Designing a minibinder against MobA

A helical surface of mostly hydrophobic side chains, with a few arginines among them, poses a chemical problem: a binder must displace water from it while matching both its shape and its charges. The target here is molybdopterin-guanine dinucleotide biosynthesis protein MobA from Micrococcales, possibly a single domain of it.

Target sequence: MTDHQPVDGTDHPLADHEPPAPAGAAAHQPVGDDLHRWVLDLVDTLGVDPDAVDIDVLLDLARDVAHAVGRPAVPVTAFLVGCAVGADGGDRVALERAVARVQGRTAVWPGATT

Starting binder, 71 residues: SMLKRIIKRIIRQTAADYGPELVSEEEAQLLENLIDAVDDDEKSTTEGVFLIMYMIGMRLGKPKAEKAAAQ

Structure prediction before any mutation:
């Protein structure tokens, strides 16, 4: 009969969570790096294992791909690596396996001269 | 920015191919807004894009691992 919502908006508390404060309110972060807040929000939003998200490892991989192959390959590689990690258990070991395999390919990619 | 355009295309193709149970319209809109909010300097855009695409891919792969483990 009724689809009415006597509370404001939703049954799920996640929809009522306040978004992260504007940059001016980021004074609580000692680094002031919006990238870390962004990653933490996505880990919670997408429900991924935080152990499989190592920012330093992932950004090193992004740099290797951009230098060896080119910037257009970066988002495609990130997506494919994510799919492989998720299908391989979605943990730290899966991340390290996928990264090592891609780094092996970038090291021998034609045009990756030093 | 070409990278932001590529990511938005992948998000929309994924939502169209797998339907709202895997990537809801609300999730797709959130991801696109967050991508647009990433600073336009080349380094910040590249780094944010990479992390976003990685985590989207992990979410898409996770259900396969869960089904295999349940067997």
């Amino acid at each position: 009969m009724t689809d009415h919502q006597p509370v404001d908006g939703t049954d799920h508390p996640l929809a009522d969570h306040e978004p992260p404060a504007p940059a001016g309110a980021a004074a609580h972060q000692p680094v002031g790096d919006d990238l870390h807040r962004w990653v933490l929000d996505l880990v919670d939003t997408l429900g991924v294992d935080p152990d499989a998200v190592d920012i330093d490892v992932l950004l090193d991989l992004a740099r290797d791909v951009a230098h060896a192959v080119g910037r257009p390959a970066v988002p495609v590689t990130a997506f494919l690596v994510g799919c492989a990690v998720g299908a391989d258990g979605g943990d730290r070991v899966a991340l390290e396996r996928a990264v090592a395999r891609v780094q092996g390919r970038t090291a021998v990619w034609p045009g990756a001269t030093t | 920015s070409m990278l932001k355009r590529i990511i938005k295309r992948i998000i929309r193709q994924t939502a169209a191919d797998y339907g709202p149970e895997l990537v809801s319209e609300e999730e797709a809109q959130l991801l696109e807004n967050l991508i647009d909010a990433v600073d336009d300097d080349e380094k910040s855009t590249t780094e944010g894009v990479f992390l976003i695409m990685y985590m989207i891919g992990m979410r898409l792969g996770k259900p396969k691992a869960e089904k295999a483990a349940a067997q």

All structures and binding effects here are computed, and it would take experiments to confirm them. Each mutant is made from and compared with the parent, the best design so far.

1. Problem: What does Phe50Ala, in binder helix 3, do? Solution: The mutant ranks about level, and the parent stays. The ring lies against target Leu58, Leu61, Ala62, Val74 and Ala78, whereas alanine only grazes Ala78. The contacts do not explain why so much packing can be spared.

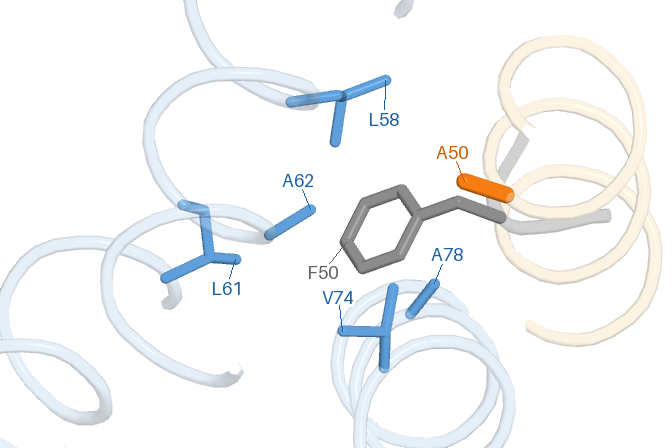
Phe50Ala, with the old side chain gray, the new one orange, and target Leu58, Leu61, Ala62, Val74 and Ala78 blue. Dashes in these pictures mark polar contacts in a single prediction; a bond that most other predictions lack is treated as absent in the text.

2. Problem: How does Ile7Ala, in binder helix 1, fare? Solution: It brings a large predicted gain and is carried forward. Alanine gives up most of isoleucine's contact with target Pro75, but binder Met2 now reaches target Pro72, and binder Ile6 meets both prolines. The smaller side chain probably lets the helix settle closer.

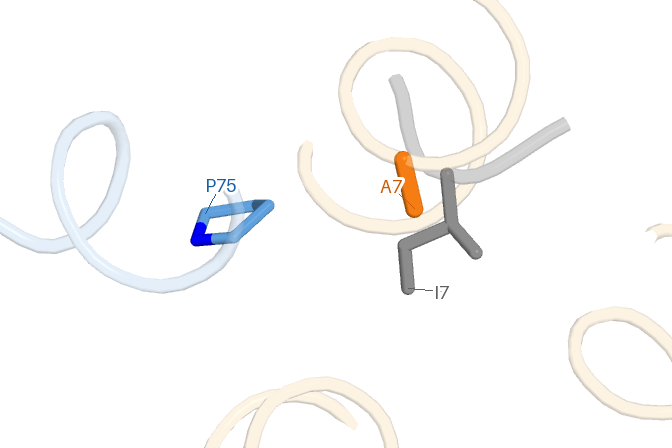
Ile7Ala beside target Pro75.

3. Problem: What follows from Leu3Arg, in the same helix? Solution: Computed binding goes down, so leucine stays. Both side chains touch target Arg71 and Pro75, and arginine adds Val74. However, it also puts a positive charge near Arg71, and repulsion is the likely cost.

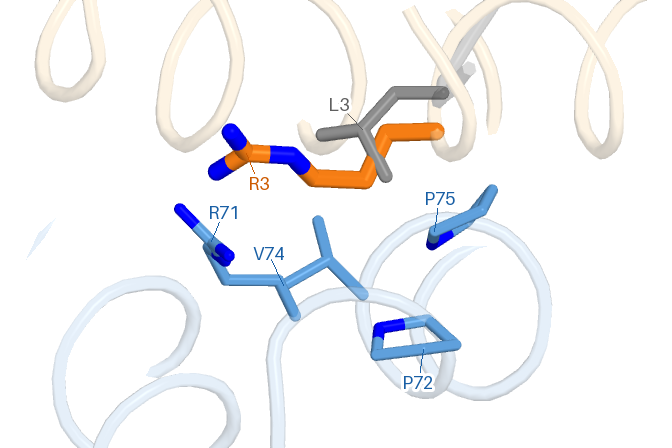
Leu3Arg with target Arg71, Pro72, Val74 and Pro75.

4. Problem: Does Ile10His, further along helix 1, change the ranking? Solution: Hardly, and the parent is kept. Histidine loses target Pro75 but retains Val76 and Phe79, suggesting that a more polar ring can supply enough packing here.

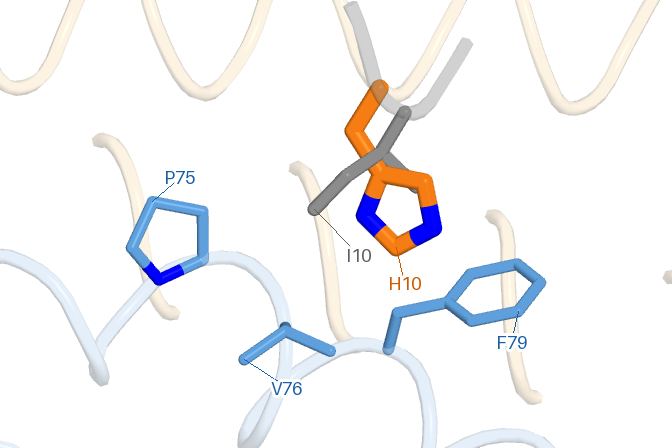
Ile10His with target Pro75, Val76 and Phe79.

5. Problem: What happens with Phe50Arg in helix 3? Solution: The mutant ranks far lower and is dropped. It cannot be placed reliably on the target, so its contacts are unknown. Burying a charge in phenylalanine's hydrophobic pocket plausibly costs much more than leaving it underfilled with alanine.

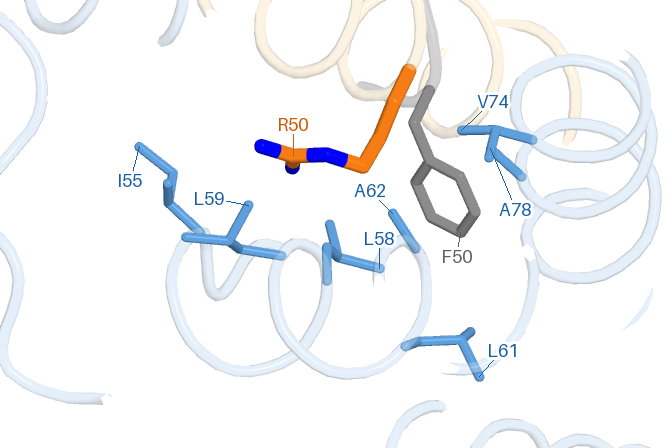
Phe50Arg with target residues including Leu58, Leu61, Ala62 and Val74.

6. Problem: How does Leu3Trp in helix 1 compare? Solution: It is predicted to diminish binding greatly, and the parent stands. Leucine's contacts with target Arg71 and Pro75 vanish, and binder Met2 and Ile6 lose their hold on the target prolines. The bulky indole may push this end of the helix away.

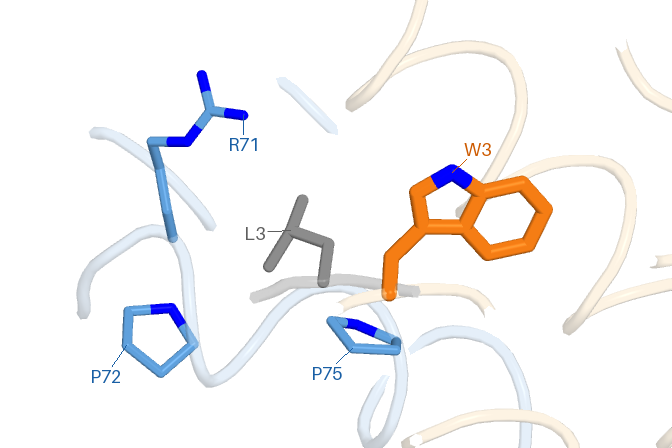
Leu3Trp with target Arg71, Pro72 and Pro75.

7. Problem: What comes of Glu42Pro, early in helix 3? Solution: The predicted loss is large, so glutamate remains. Its salt bridge, packing and backbone hydrogen bond with target Arg71 all disappear, and helix 1 shifts its contacts. Proline restricts the backbone and lacks an amide hydrogen, so the damage may come from altered geometry more than lost charge.

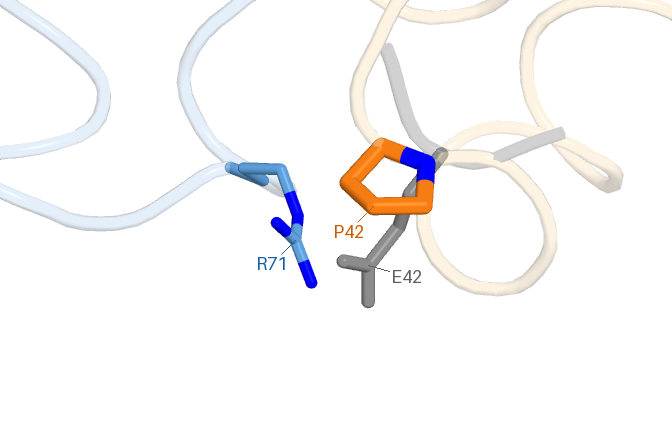
Glu42Pro beside target Arg71.

8. Problem: Where does Ile56Phe, later in helix 3, rank? Solution: It ranks higher and becomes the parent. Both residues rest against target Phe79. No new partner accounts for the result, though an aromatic ring may offer that phenylalanine a broader surface.

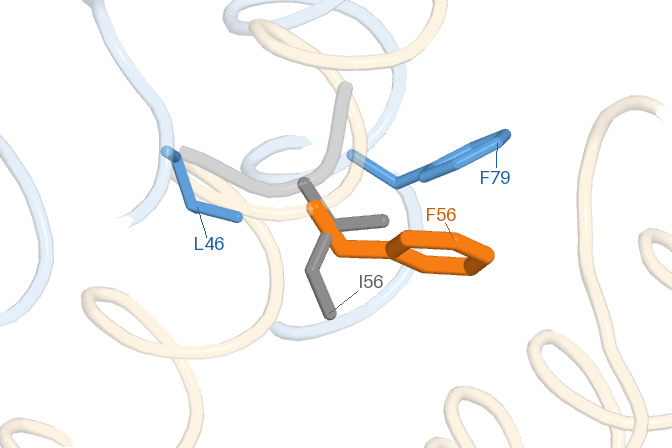
Ile56Phe with target Leu46 and Phe79.

9. Problem: What if Leu3Arg and Ile10Leu in helix 1 accompany Tyr54Lys in helix 3? Solution: Computed binding goes down sharply, and none is kept. Lysine preserves tyrosine's hydrogen bond to the target Ala52 backbone but loses Val81, Gly82, Val85 and Leu95. Binder Arg3 again approaches target Arg71, while binder Leu10 loses target Pro75. Both new charges look poorly placed, but the blame cannot be apportioned.

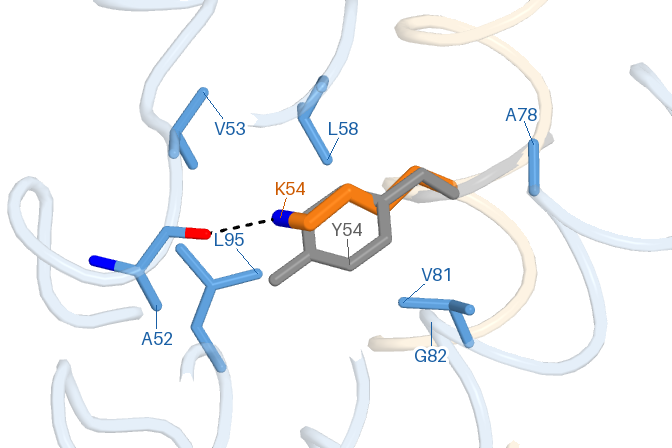
Tyr54Lys with target residues including Ala52, Leu58, Ala78 and Val81.

10. Problem: What is the joint effect of Leu34Phe in helix 2 and Glu42Lys and Tyr54Phe in helix 3? Solution: Computed binding is about unchanged, and the parent stays. Binder Phe34 adds target Leu42 to its Trp38 contact. Binder Lys42 forfeits the salt bridge to target Arg71, which gains a hydrogen bond from binder Thr46. Binder Phe54 keeps tyrosine's packing without its hydrogen bond. The two lost polar interactions seem dispensable, although gains may be masking losses.

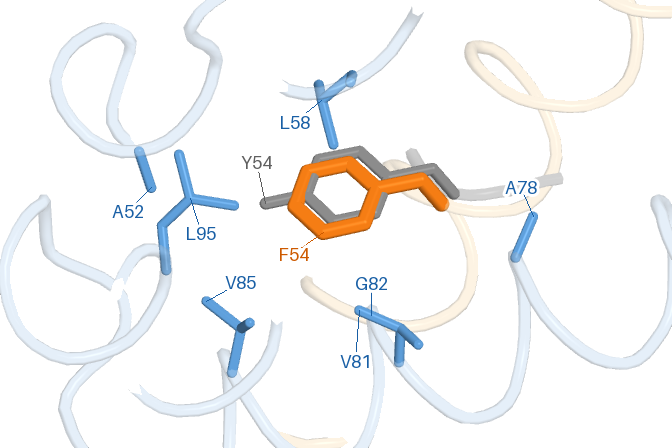
Tyr54Phe with target residues including Ala52, Leu58, Val81, Val85 and Leu95.

11. Problem: How does Asp39Pro in a loop fare with Met58Leu and Lys64Leu in helix 3? Solution: The set is predicted to boost binding and is carried forward. Like methionine, binder Leu58 touches target Val48, Ala52 and Val85, and it keeps the backbone hydrogen bond to Gly82 while losing packing there. Target Ala87 trades a backbone hydrogen bond with binder Gly61 for contact with binder Ala65. Binder positions 39 and 64 have no lasting target contact before or after. Proline might stiffen the loop, but no single edit can be credited.

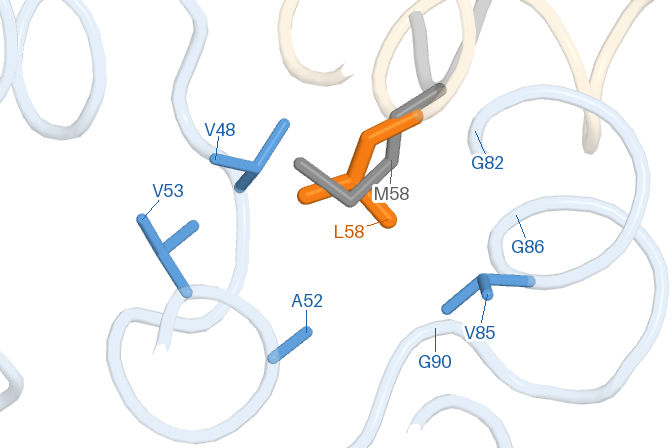
Met58Leu with target residues including Val48, Ala52, Gly82 and Val85.

12. Problem: What do Phe50Ile, Gly61Asn and Lys62Ile, all in helix 3, produce? Solution: They give a predicted loss and are set aside. Binder Ile50 no longer reaches target Leu58 or Leu61, binder Asn61 leans on target Gly86, and binder Ile62 finds no steady partner. Helix 2 also shifts its contacts from target Trp38 toward Thr45 and Leu46. Since alanine at binder position 50 is tolerated in the starting design, lost ring packing alone is a doubtful explanation.

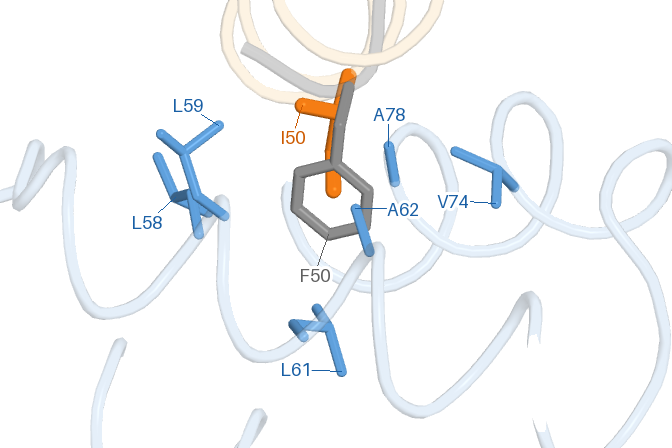
Phe50Ile with target residues including Leu58, Leu61, Ala62 and Val74.

13. Problem: What about Val38Ile in a loop, plus Leu51Ala and Tyr54Trp in helix 3? Solution: This mutant ranks far lower, leaving the parent in place. Binder Ile38 picks up target Val31, but binder Ala51 exchanges target Val39, Ile55, Leu58 and Leu59 for Leu35. Binder Trp54 gains target Val53 while losing Gly82, Val85, Leu95 and the Ala52 hydrogen bond. A cavity and an ill-fitting ring could both contribute.

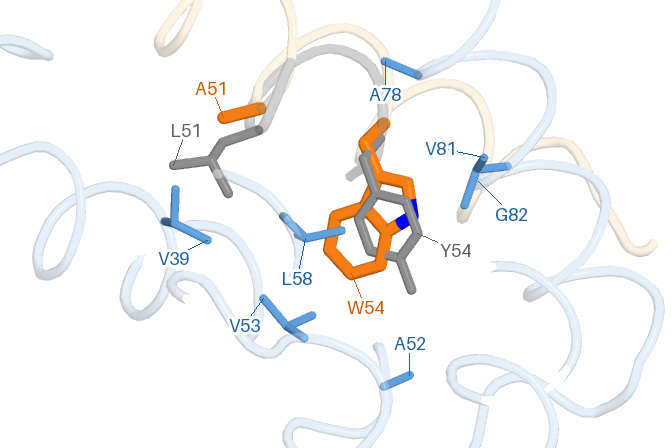
Tyr54Trp and Leu51Ala with target residues including Val39, Val53, Leu58 and Val81.

14. Problem: How does Leu31Trp in helix 2 combine with Tyr54Ile and Arg59Trp in helix 3? Solution: Computed binding goes down, and the parent is retained. Binder Trp31 makes a new contact with target Leu42, while binder Trp59 keeps target Leu46 but loses Val48. Binder Ile54 misses target Gly82, Val85 and Leu95 and the Ala52 hydrogen bond. Its shorter reach may matter, though it is not tested alone.

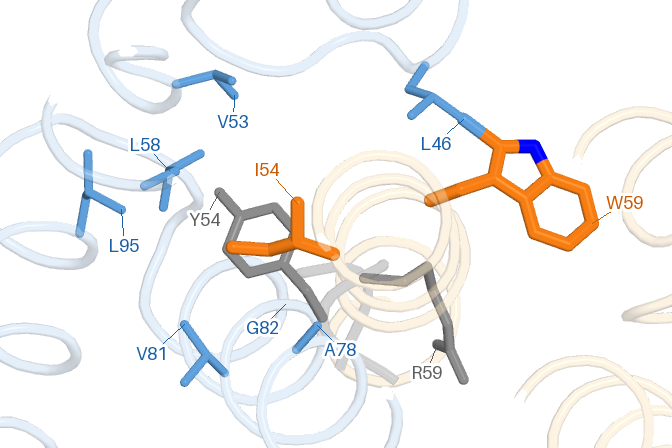
Tyr54Ile and Arg59Trp with target residues including Leu46, Leu58, Ala78 and Val81.

15. Problem: What does adding a hydroxyl in helix 3, through Phe50Tyr, do? Solution: It is predicted to diminish binding, so phenylalanine stays. Tyrosine keeps most of the pocket contacts but loses target Leu61, and binder Tyr54 loses target Val85. As with arginine, the likely difficulty is fitting a polar group among hydrocarbons.

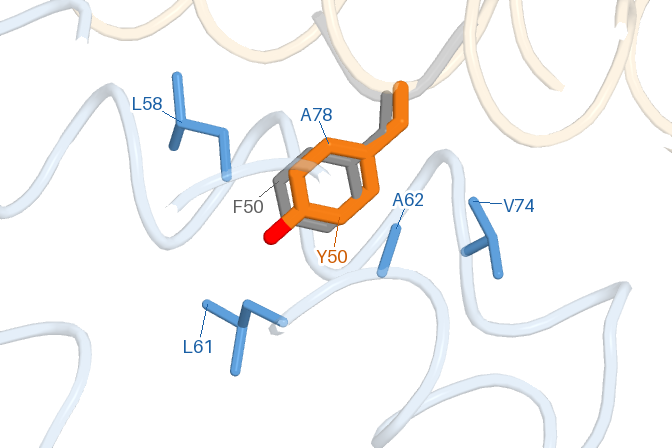
Phe50Tyr with target Leu58, Leu61, Ala62, Val74 and Ala78.

16. Problem: How does Glu42Gly, early in helix 3, fare? Solution: It ranks about the same and is not adopted. Glutamate's interactions with target Arg71 are gone, so the salt bridge appears optional. This supports the inference that proline's penalty here arises from its backbone constraints.

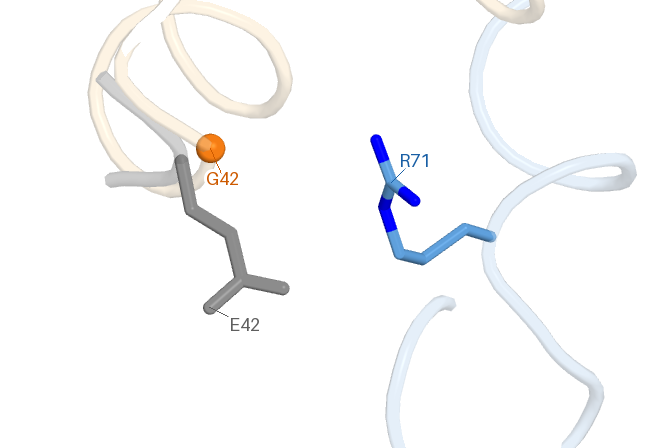
Glu42Gly beside target Arg71.

The best design overall is mutant 11, which carries Ile7Ala, Asp39Pro, Ile56Phe, Met58Leu and Lys64Leu. It ranks far higher than the start, and its interface is predicted with confidence.

Final binder: SMLKRIAKRIIRQTAADYGPELVSEEEAQLLENLIDAVPDDEKSTTEGVFLIMYMFGLRLGKPLAEKAAAQ

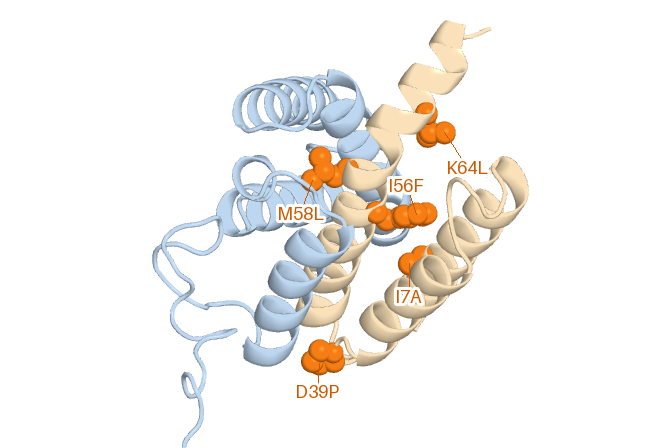
The final complex, with the target pale blue, the binder pale orange, and side chains that differ from the start as orange spheres.

The predictions favor a hydrophobic face on binder helix 3, built from Phe50, Leu51, Met53, Tyr54, Met55 and Leu58, with Phe56 against target Phe79. Binder position 50 suits phenylalanine and tolerates alanine, at least in the starting design. Position 54 appears to prefer tyrosine or phenylalanine, and position 51 leucine over alanine, though that evidence comes from combined edits. On helix 1, the predictions favor leucine at position 3 and a small residue at 7, which seems to bring its neighbors onto target Pro72 and Pro75.

The salt bridge from binder position 42 appears to matter little. The choices to avoid, by these predictions, are proline at 42, arginine or tryptophan at 3, and a charge or hydroxyl at 50.